Designing a minibinder against a bacterial Fe/B12 periplasmic-binding domain-containing protein

The surface this binder covers is an exposed beta strand, flanked by helices and an arginine-bearing loop near the N terminus. It belongs to a bacterial Fe/B12 periplasmic-binding domain-containing protein.

Target sequence: MAAGDLQGRRQVHRAPATRIISLLPSATEIVYALGLEDRLVGISHSCDYPPSVSDRPRLSRPRYNIAGLSSGEIDAAVRAALRDHGSVYEIDVAAINALNPDLVLTQGICDVCAVPESQVIESFGAGIRVLSLDAHDMAAIFRSICDVGRATGVDERAERLIANLRRRIDAVREQVEGRPRPRVLALEWLDPPYVPGHWVPELIGIAGGDLVAGTARRPSYRMEWSDLRALQPDVVLIMPCGFNLAETRREAARYDEPLRMLGGRQQLLDASSYFSRSGPRIVDGLEILASTIFPS

Starting minibinder, 73 residues: MSSSLKAVIELDPFESPDSHLVRVRLDPDSHESVYFLMPREDVDDPNVFMRTVIEKMSKGFGISIEEAEELLR

Predicted starting complex, target first:
Amino acid sequence: MAAGDLQGRRQVHRAPATRIISLLPSATEIVYALGLEDRLVGISHSCDYPPSVSDRPRLSRPRYNIAGLSSGEIDAAVRAALRDHGSVYEIDVAAINALNPDLVLTQGICDVCAVPESQVIESFGAGIRVLSLDAHDMAAIFRSICDVGRATGVDERAERLIANLRRRIDAVREQVEGRPRPRVLALEWLDPPYVPGHWVPELIGIAGGDLVAGTARRPSYRMEWSDLRALQPDVVLIMPCGFNLAETRREAARYDEPLRMLGGRQQLLDASSYFSRSGPRIVDGLEILASTIFPS
Amino acid sequence: MSSSLKAVIELDPFESPDSHLVRVRLDPDSHESVYFLMPREDVDDPNVFMRTVIEKMSKGFGISIEEAEELLR
């Protein structure tokens, strides 16, 4: 079900937002994809795409320095941050107030991934419009694009973006139609190992893979290395959540032995850009998956 | 407006005993909200409460006072 099914609903005419704060990378990518970058006045510490976003003030920072840490050490640091502080990020409330925004894009209430709504609200004691983008599957990602388009007065641009993304998805479906479906194991984390959830299983299925572990529209989950070996995959996708390709290469080297014992053709992917963000680049990720699963 | 849209007001008591977090959405299915804090005594006074909600809706969503009033009926 596509996000465009919202067209039949009653709508209250509201003023388009013109001064936007984005507190998550996927929302920033949606803003740019809609051609609204000149309205973007602040970003989170994680926002890095497109590269031009870097000239905006950063309104958050992580509580822990995770540079150079293994996936197991990162897991421990995140658990400690949640235990000690209730969140993994800090917000610069004074900077937010100084920017005078009329819309804040945030993830919904989430103990791990998002700035808590209470911290955002303390920044705007006089009241502020907040749009919550909490996408856990492909349909919800398209709804997020619609919601941003509606809040900013560019509904028609959002419809065109979504139509283009759907055409690209359909092109991949056609490309892989009728081909044998290799058995695909994807790893969203290596220590402990996690198999994919949310939209990643949907993407692998569309790309022509037979995903052997992980469940669409459900959270990723942990498995033991011995159980993973029993799956006998043809292709292993190594895509630790939030890691770029260089980080993934280093992490794969750390866990070389258990990865090698899985068998199959091992492929490193840039999850930070293409698989960890609930924005338009998941379709770039889909295209990458298809060429990865079916190399020319 | 031929169909009645009704705004949703939610109070979140988690902040403190002296204030409430108020969340207003223009309809039950919206992911878009206006949030603000109100002192408890203001929430307990129906005239102050409704006036404040109307003003915050109008400013936050960029709609008229009359539109905000209609959504709250």

The binder's third strand and the loop before it pair, backbone to backbone, with target Ile128, Val130 and Ser132. Every structure and binding effect described here is computed rather than measured. Each variant is made from the working design, the best one so far, and compared with it.

1. Q: Any binding benefit from E32D/Y35F/F36Y/L71I? A: None. The set is a large predicted liability. In the working design, binder Glu32 forms salt bridges with target Arg14 and Arg129, while binder Tyr35 and Leu71 rest against target Val130 and Val12, respectively. Aspartate keeps the charge but shortens its reach, the aromatic swaps move a hydroxyl to the barely engaged position 36, and isoleucine shifts a branch. The variant cannot be placed reliably, and no single edit can be blamed.

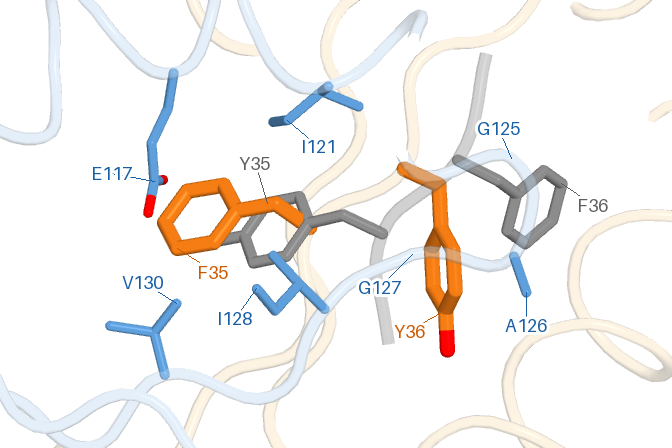
Binder edits Y35F/F36Y near target Ile121, Gly127, Ile128 and Val130, with old side chains gray, new ones orange and target residues blue. Throughout, dashed lines are the polar contacts of just the one model drawn; some don't hold up in repeat predictions, and the text doesn't count them.

2. Q: What's L26A/E32I/K56A/L71D likely to do to binding? A: Likely diminish it sharply. Binder Leu26 and Leu71 both lean on target Val12, and binder Lys56 lies against target Ala126. The edits trim two of these side chains, put a charge in the third and remove the acid at position 32. Losing both nonpolar contact and charge pairing could explain the drop, though the new pose is uncertain.

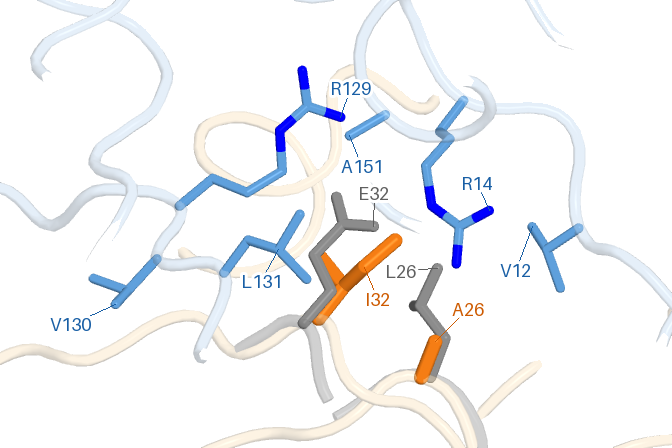
E32I/L26A laid onto the earlier design's pose, near target Val12, Arg14 and Arg129.

3. Q: Does L21F/H31T/Y35Q/L71T help or hurt? A: It hurts predicted binding. Binder His31 and Tyr35 hydrogen-bond to the target strand through their backbones, which other residues could also do. Side-chain fit may matter more: phenylalanine adds bulk by target Ile121, while glutamine and threonine offer less nonpolar surface to target Val130 and Val12. There is no dependable pose to check this against.

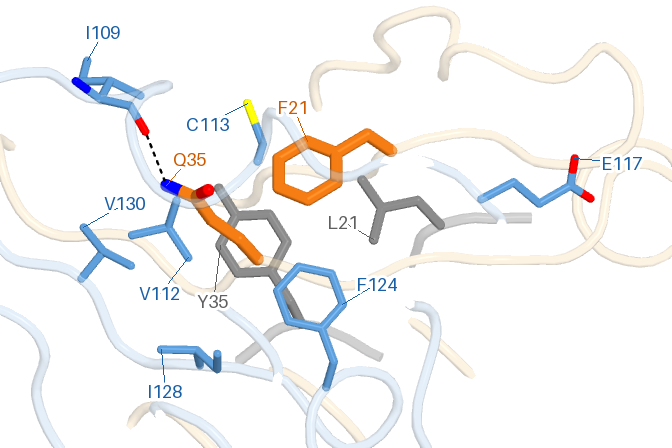
Y35Q/L21F with target Ile109, Phe124, Ile128 and Val130.

4. Q: Any binding benefit from L21D/S30W? A: None, and the predicted cost is large. Binder Leu21, on the second strand, meets target Ile121, while loop residue Ser30 has no stable partner. A carboxylate is a poor match for isoleucine, and tryptophan may crowd the loop. Either could be why the model finds no convincing placement.

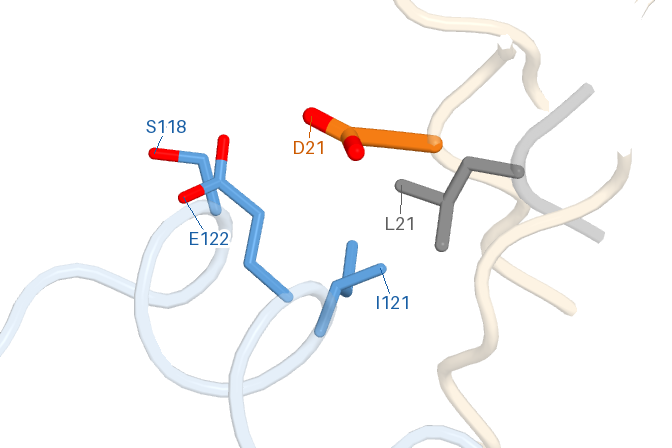
L21D beside target Ser118, Ile121 and Glu122.

5. Q: What's E15V likely to do to binding? A: Likely diminish it. Binder Glu15 sits in a loop and just grazes target Ser118, and valine similarly grazes target Glu117. Farther away, binder Leu5 moves from target Arg10 to Val12, and binder Leu26 picks up target Arg14. These small shifts do not explain the loss.

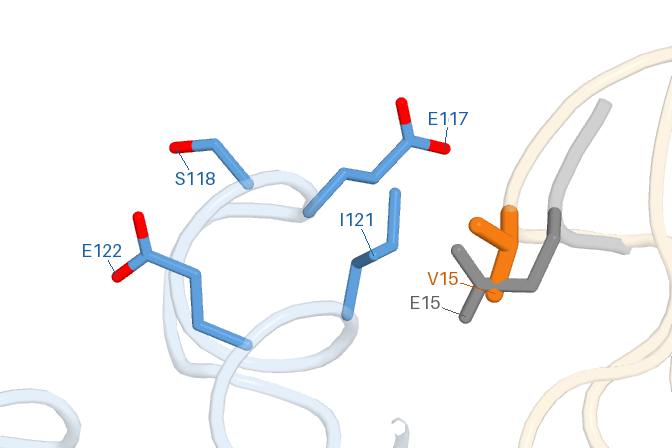
E15V near target Glu117, Ser118, Ile121 and Glu122.

6. Q: Does M1F/V34I help or hurt? A: It hurts in the prediction, and the binder's position becomes uncertain. Binder Met1 makes no lasting contact, but Val34, on the pairing strand, fits against target Ile128 and Arg129. An extra carbon might disturb that fit, although its effect cannot be separated from the terminal edit.

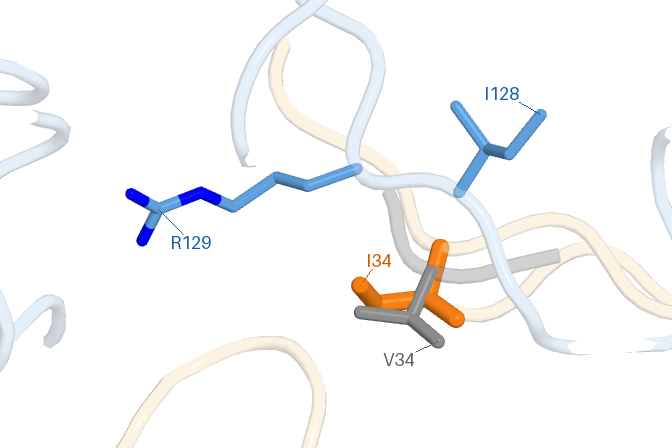
V34I beside target Ile128 and Arg129.

7. Q: Any binding benefit from S3E/S30D/E67D/E70D? A: Yes, a predicted benefit. None of the four original residues holds a steady contact. Now binder Asp30 forms salt bridges from its loop to target Arg14 and Arg150. On the binder's third helix, Asp67 and Asp70 both pair with target Arg10, and Asp67 also touches target Val12. Binder Glu3 only brushes target Gly8 and Arg9.

Elsewhere, binder Leu26 gains target Arg14 and binder Leu37 gains target Val120, while binder Phe61 and Ile63 lose some packing. Acids placed within reach of arginines probably drive the gain, though none is tested alone. This variant becomes the working design.

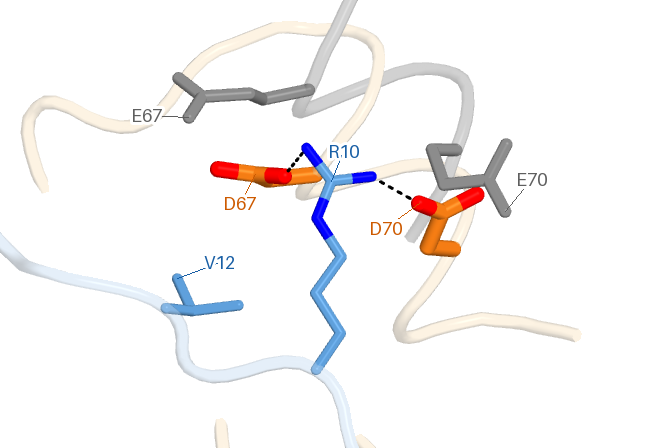
E67D/E70D with target Arg10 and Val12.

8. Q: What's L26I/F61Y likely to do to binding? A: Likely diminish it greatly. Binder Leu26 lies against target Arg14, and binder Phe61, on the second helix, shares a backbone hydrogen bond with target Ala15. Isoleucine branches closer to the backbone, and tyrosine adds a hydroxyl that needs room and a partner. Either might upset local packing, but no trustworthy pose shows how.

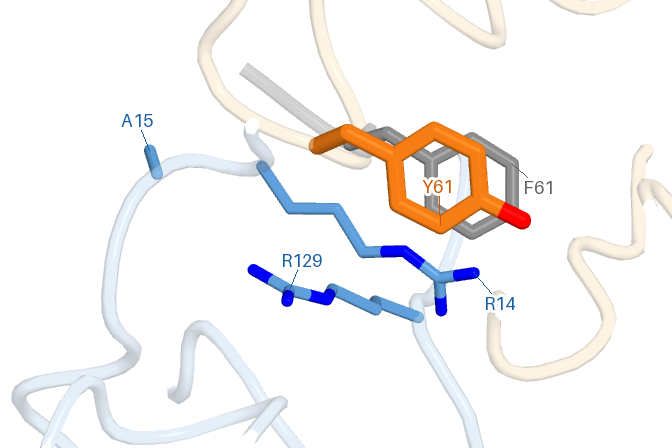
F61Y laid onto the earlier design's pose, near target Arg14, Ala15 and Arg129.

9. Q: Does L26F/L71N help or hurt? A: It hurts modelled binding. Binder Phe26 reaches target Val12 as well as Arg14, and binder Phe61 also gains contact with that arginine. However, binder Asn71 scarcely meets target Val12, which leucine covers. Trading this hydrophobic contact for a polar amide may outweigh the added aromatic packing.

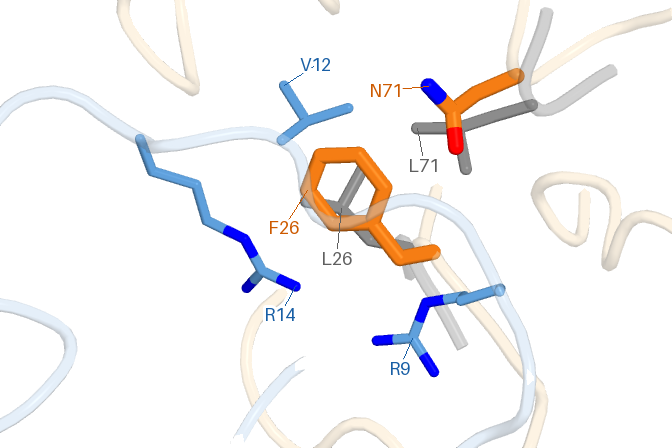
L26F/L71N with target Arg9, Val12 and Arg14.

10. Q: Any binding benefit from K59R? A: No benefit and no real harm are predicted. Lysine and arginine at this spot on the binder's second helix both just skim target Ala126, so keeping the charge plausibly changes little. Binder Leu37 loses its contact with target Val120 at no evident cost. The working design keeps Lys59.

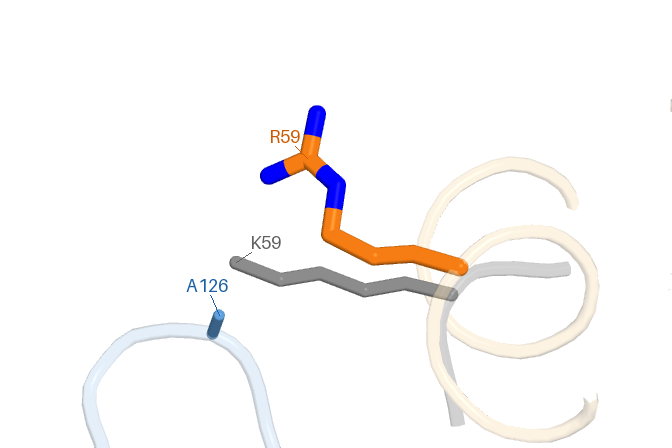
K59R beside target Ala126.

11. Q: What's E32H/G60E/D67E/D70Y likely to do to binding? A: Likely diminish it severely. Histidine removes the binder's acid between target Arg14 and Arg129, and tyrosine removes one facing target Arg10. The acid at binder position 67 grows longer, and a new one replaces Gly60 near target Arg129. Lost salt bridges are a reasonable suspect, but the complex is too uncertain to confirm it.

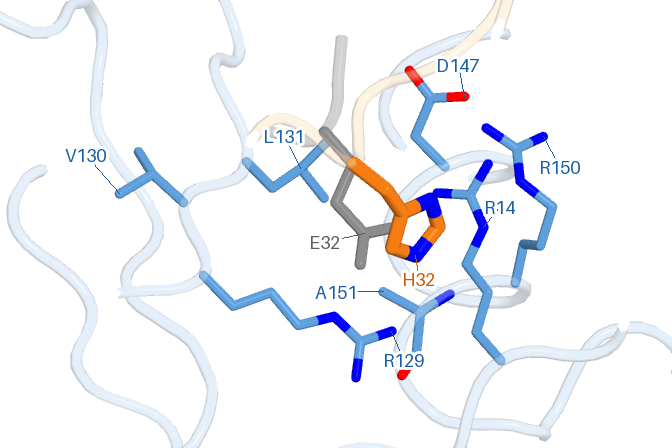
E32H laid onto the earlier design's pose, near target Arg14, Arg129 and Arg150.

12. Q: Does H31F/D67Q help or hurt? A: It is expected to hurt. Binder Phe31 keeps the backbone bond to target Ser132 but cannot make histidine's hydrogen bond to target Asp147. Neutral Gln67 lets go of target Arg10 and Val12. That valine also loses binder Ile63 while gaining binder Leu26. Each edit removes a polar interaction, so both may contribute.

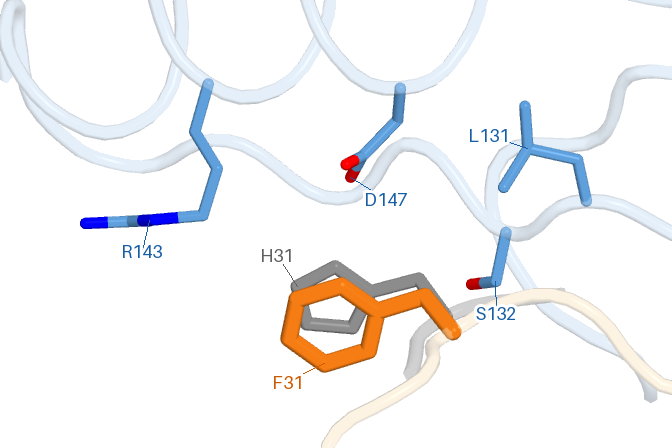
H31F with target Leu131, Ser132, Arg143 and Asp147.

13. Q: Any binding benefit from L37K/G60L? A: Yes, a large predicted benefit. Binder Leu37, on the pairing strand, contacts target Val120, Ile121 and Phe124, whereas lysine lies against target Gly125. On the second helix, binder Gly60 hardly reaches target Arg129, but leucine settles onto target Gly127. Binder Lys56 gains a hydrogen bond to the backbone of target Ala126, and binder Tyr35 loses target Phe124.

Glycines leave the target's backbone exposed, and covering them may more than repay the lost hydrophobic contacts. The credit belongs to the pair, and both edits enter the working design.

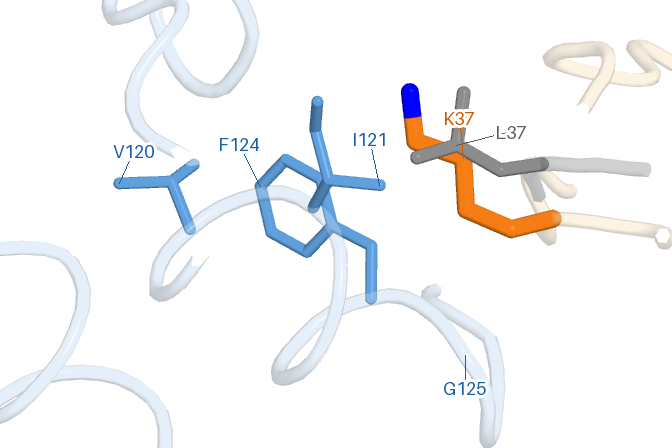
L37K near target Val120, Ile121, Phe124 and Gly125.

14. Q: What's E10D likely to do to binding? A: Likely enhance it. Neither acid at this position on the binder's first strand has a steady target partner. Yet in the following loop, binder Phe14 now nestles against target Ile109 and Ser118, and binder Ser16 hydrogen-bonds to target Glu122. The effect looks indirect, perhaps because the shorter side chain lets that loop settle differently. The edit is carried forward.

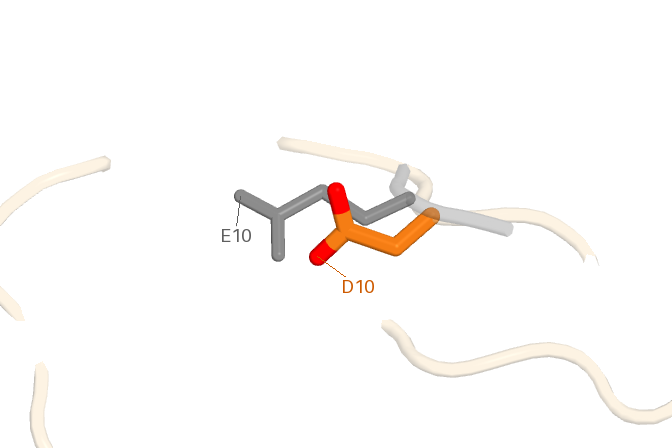
E10D on the binder, with no target residue close enough to be drawn.

15. Q: Does E32F help or hurt? A: It hurts badly in the prediction, leaving no well-defined pose. Binder Glu32 both lies against and pairs its charge with target Arg14 and Arg129. Phenylalanine offers bulk but cannot form those salt bridges. As a lone edit, this is the clearest sign that the site prefers glutamate, and it fits the losses in variants carrying aspartate, isoleucine or histidine here.

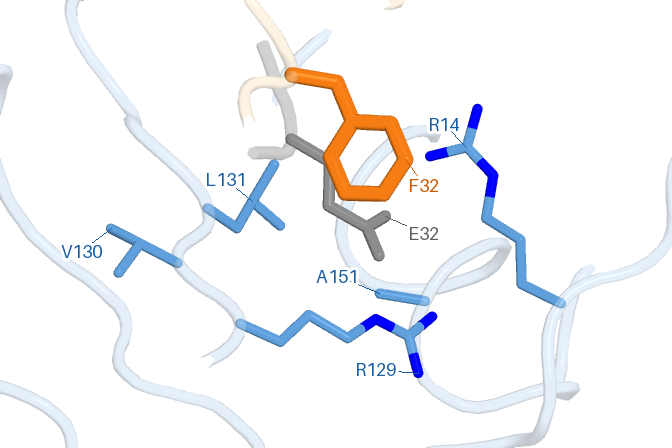
E32F laid onto the earlier design's pose, near target Arg14, Arg129 and Leu131.

16. Q: Any binding benefit from V34I/G62R? A: None. The pair is a major predicted liability. Binder Ile34 still meets target Arg129. Where binder Gly62 only brushes the target loop, arginine gains a backbone bond with target Ala15 and a salt bridge with target Asp102. Meanwhile, binder Leu5 loses target Arg9, and binder Phe14 loses target Ile109 and Ser118. The local gains may come at the expense of the overall fit. V34I also appears in variant 6, but never alone, so the cause stays open.

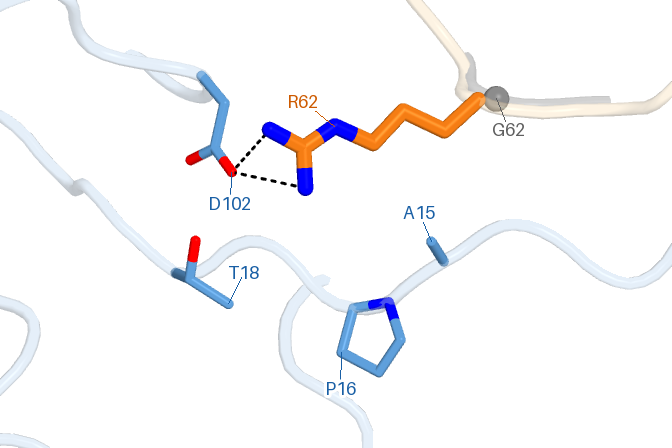
G62R with target Ala15, Pro16, Thr18 and Asp102.

17. Q: What's E3D likely to do to binding? A: Likely nothing much. Neither acid near the binder's N terminus engages the target consistently. Binder Leu5 slips off target Arg9, binder Phe14 leaves target Ile109, and binder Lys37 loses a hydrogen bond to the backbone of target Glu122, suggesting that these contacts are dispensable. The working design keeps Glu3.

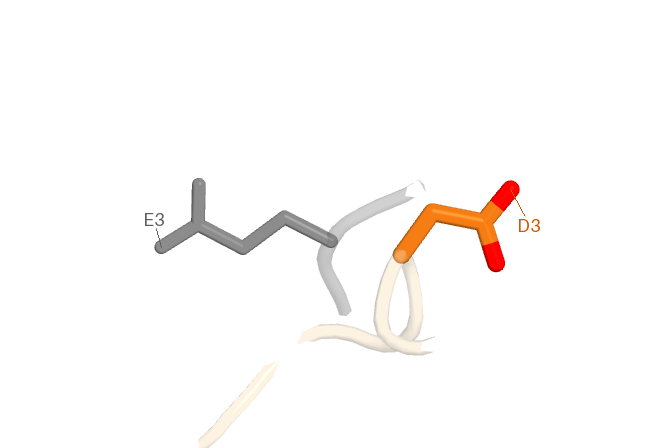
E3D on the binder, with no target residue near enough to appear.

The best design overall is variant 14, which carries S3E/E10D/S30D/L37K/G60L/E67D/E70D and is predicted to bind far better than the start.

Final sequence: MSESLKAVIDLDPFESPDSHLVRVRLDPDDHESVYFKMPREDVDDPNVFMRTVIEKMSKLFGISIEDAEDLLR

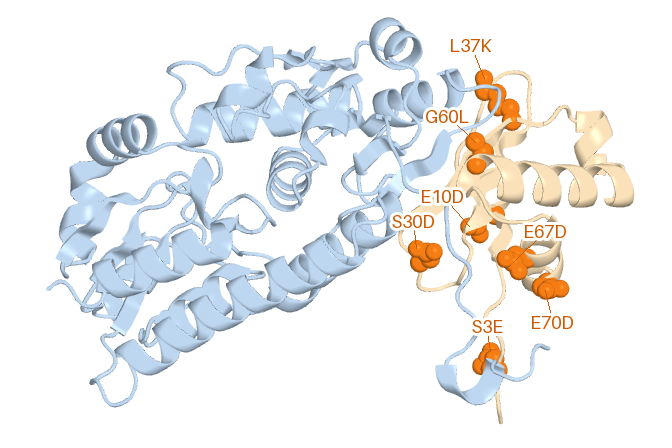
The whole final complex, with the target pale blue, the binder pale orange and side chains that differ from the start as orange spheres.

The predictions favor a binder that pairs its backbone with target Ile128, Val130 and Ser132 and presents acids to the neighboring arginines. Binder Glu32, between target Arg14 and Arg129, has the strongest support. Beside it, binder Asp30 pairs with target Arg14 and Arg150, and binder His31 supplies a polar partner for target Asp147. Short acids at binder positions 67 and 70 belong to a favored set, although their salt bridges to target Arg10 do not persist in the final model.

Around this center, the predictions favor nonpolar contact: binder Phe14, Leu21 and Tyr35 around target Ile121, binder Ile63 and Leu71 on target Val12, and binder Leu26 against target Arg14. Binder Lys37 and Leu60 together suit the target's Gly125 to Gly127 loop, and binder Asp10 appears to help from outside the interface.

They argue against replacing binder Glu32 or putting valine at position 15. Less certainly, since the edits come in groups, they disfavor polar residues at binder positions 21 and 71 and even modest reshaping at 26, 34, 35 and 61. New contacts at one spot, such as those of binder Arg62, are not enough to make a better predicted binder.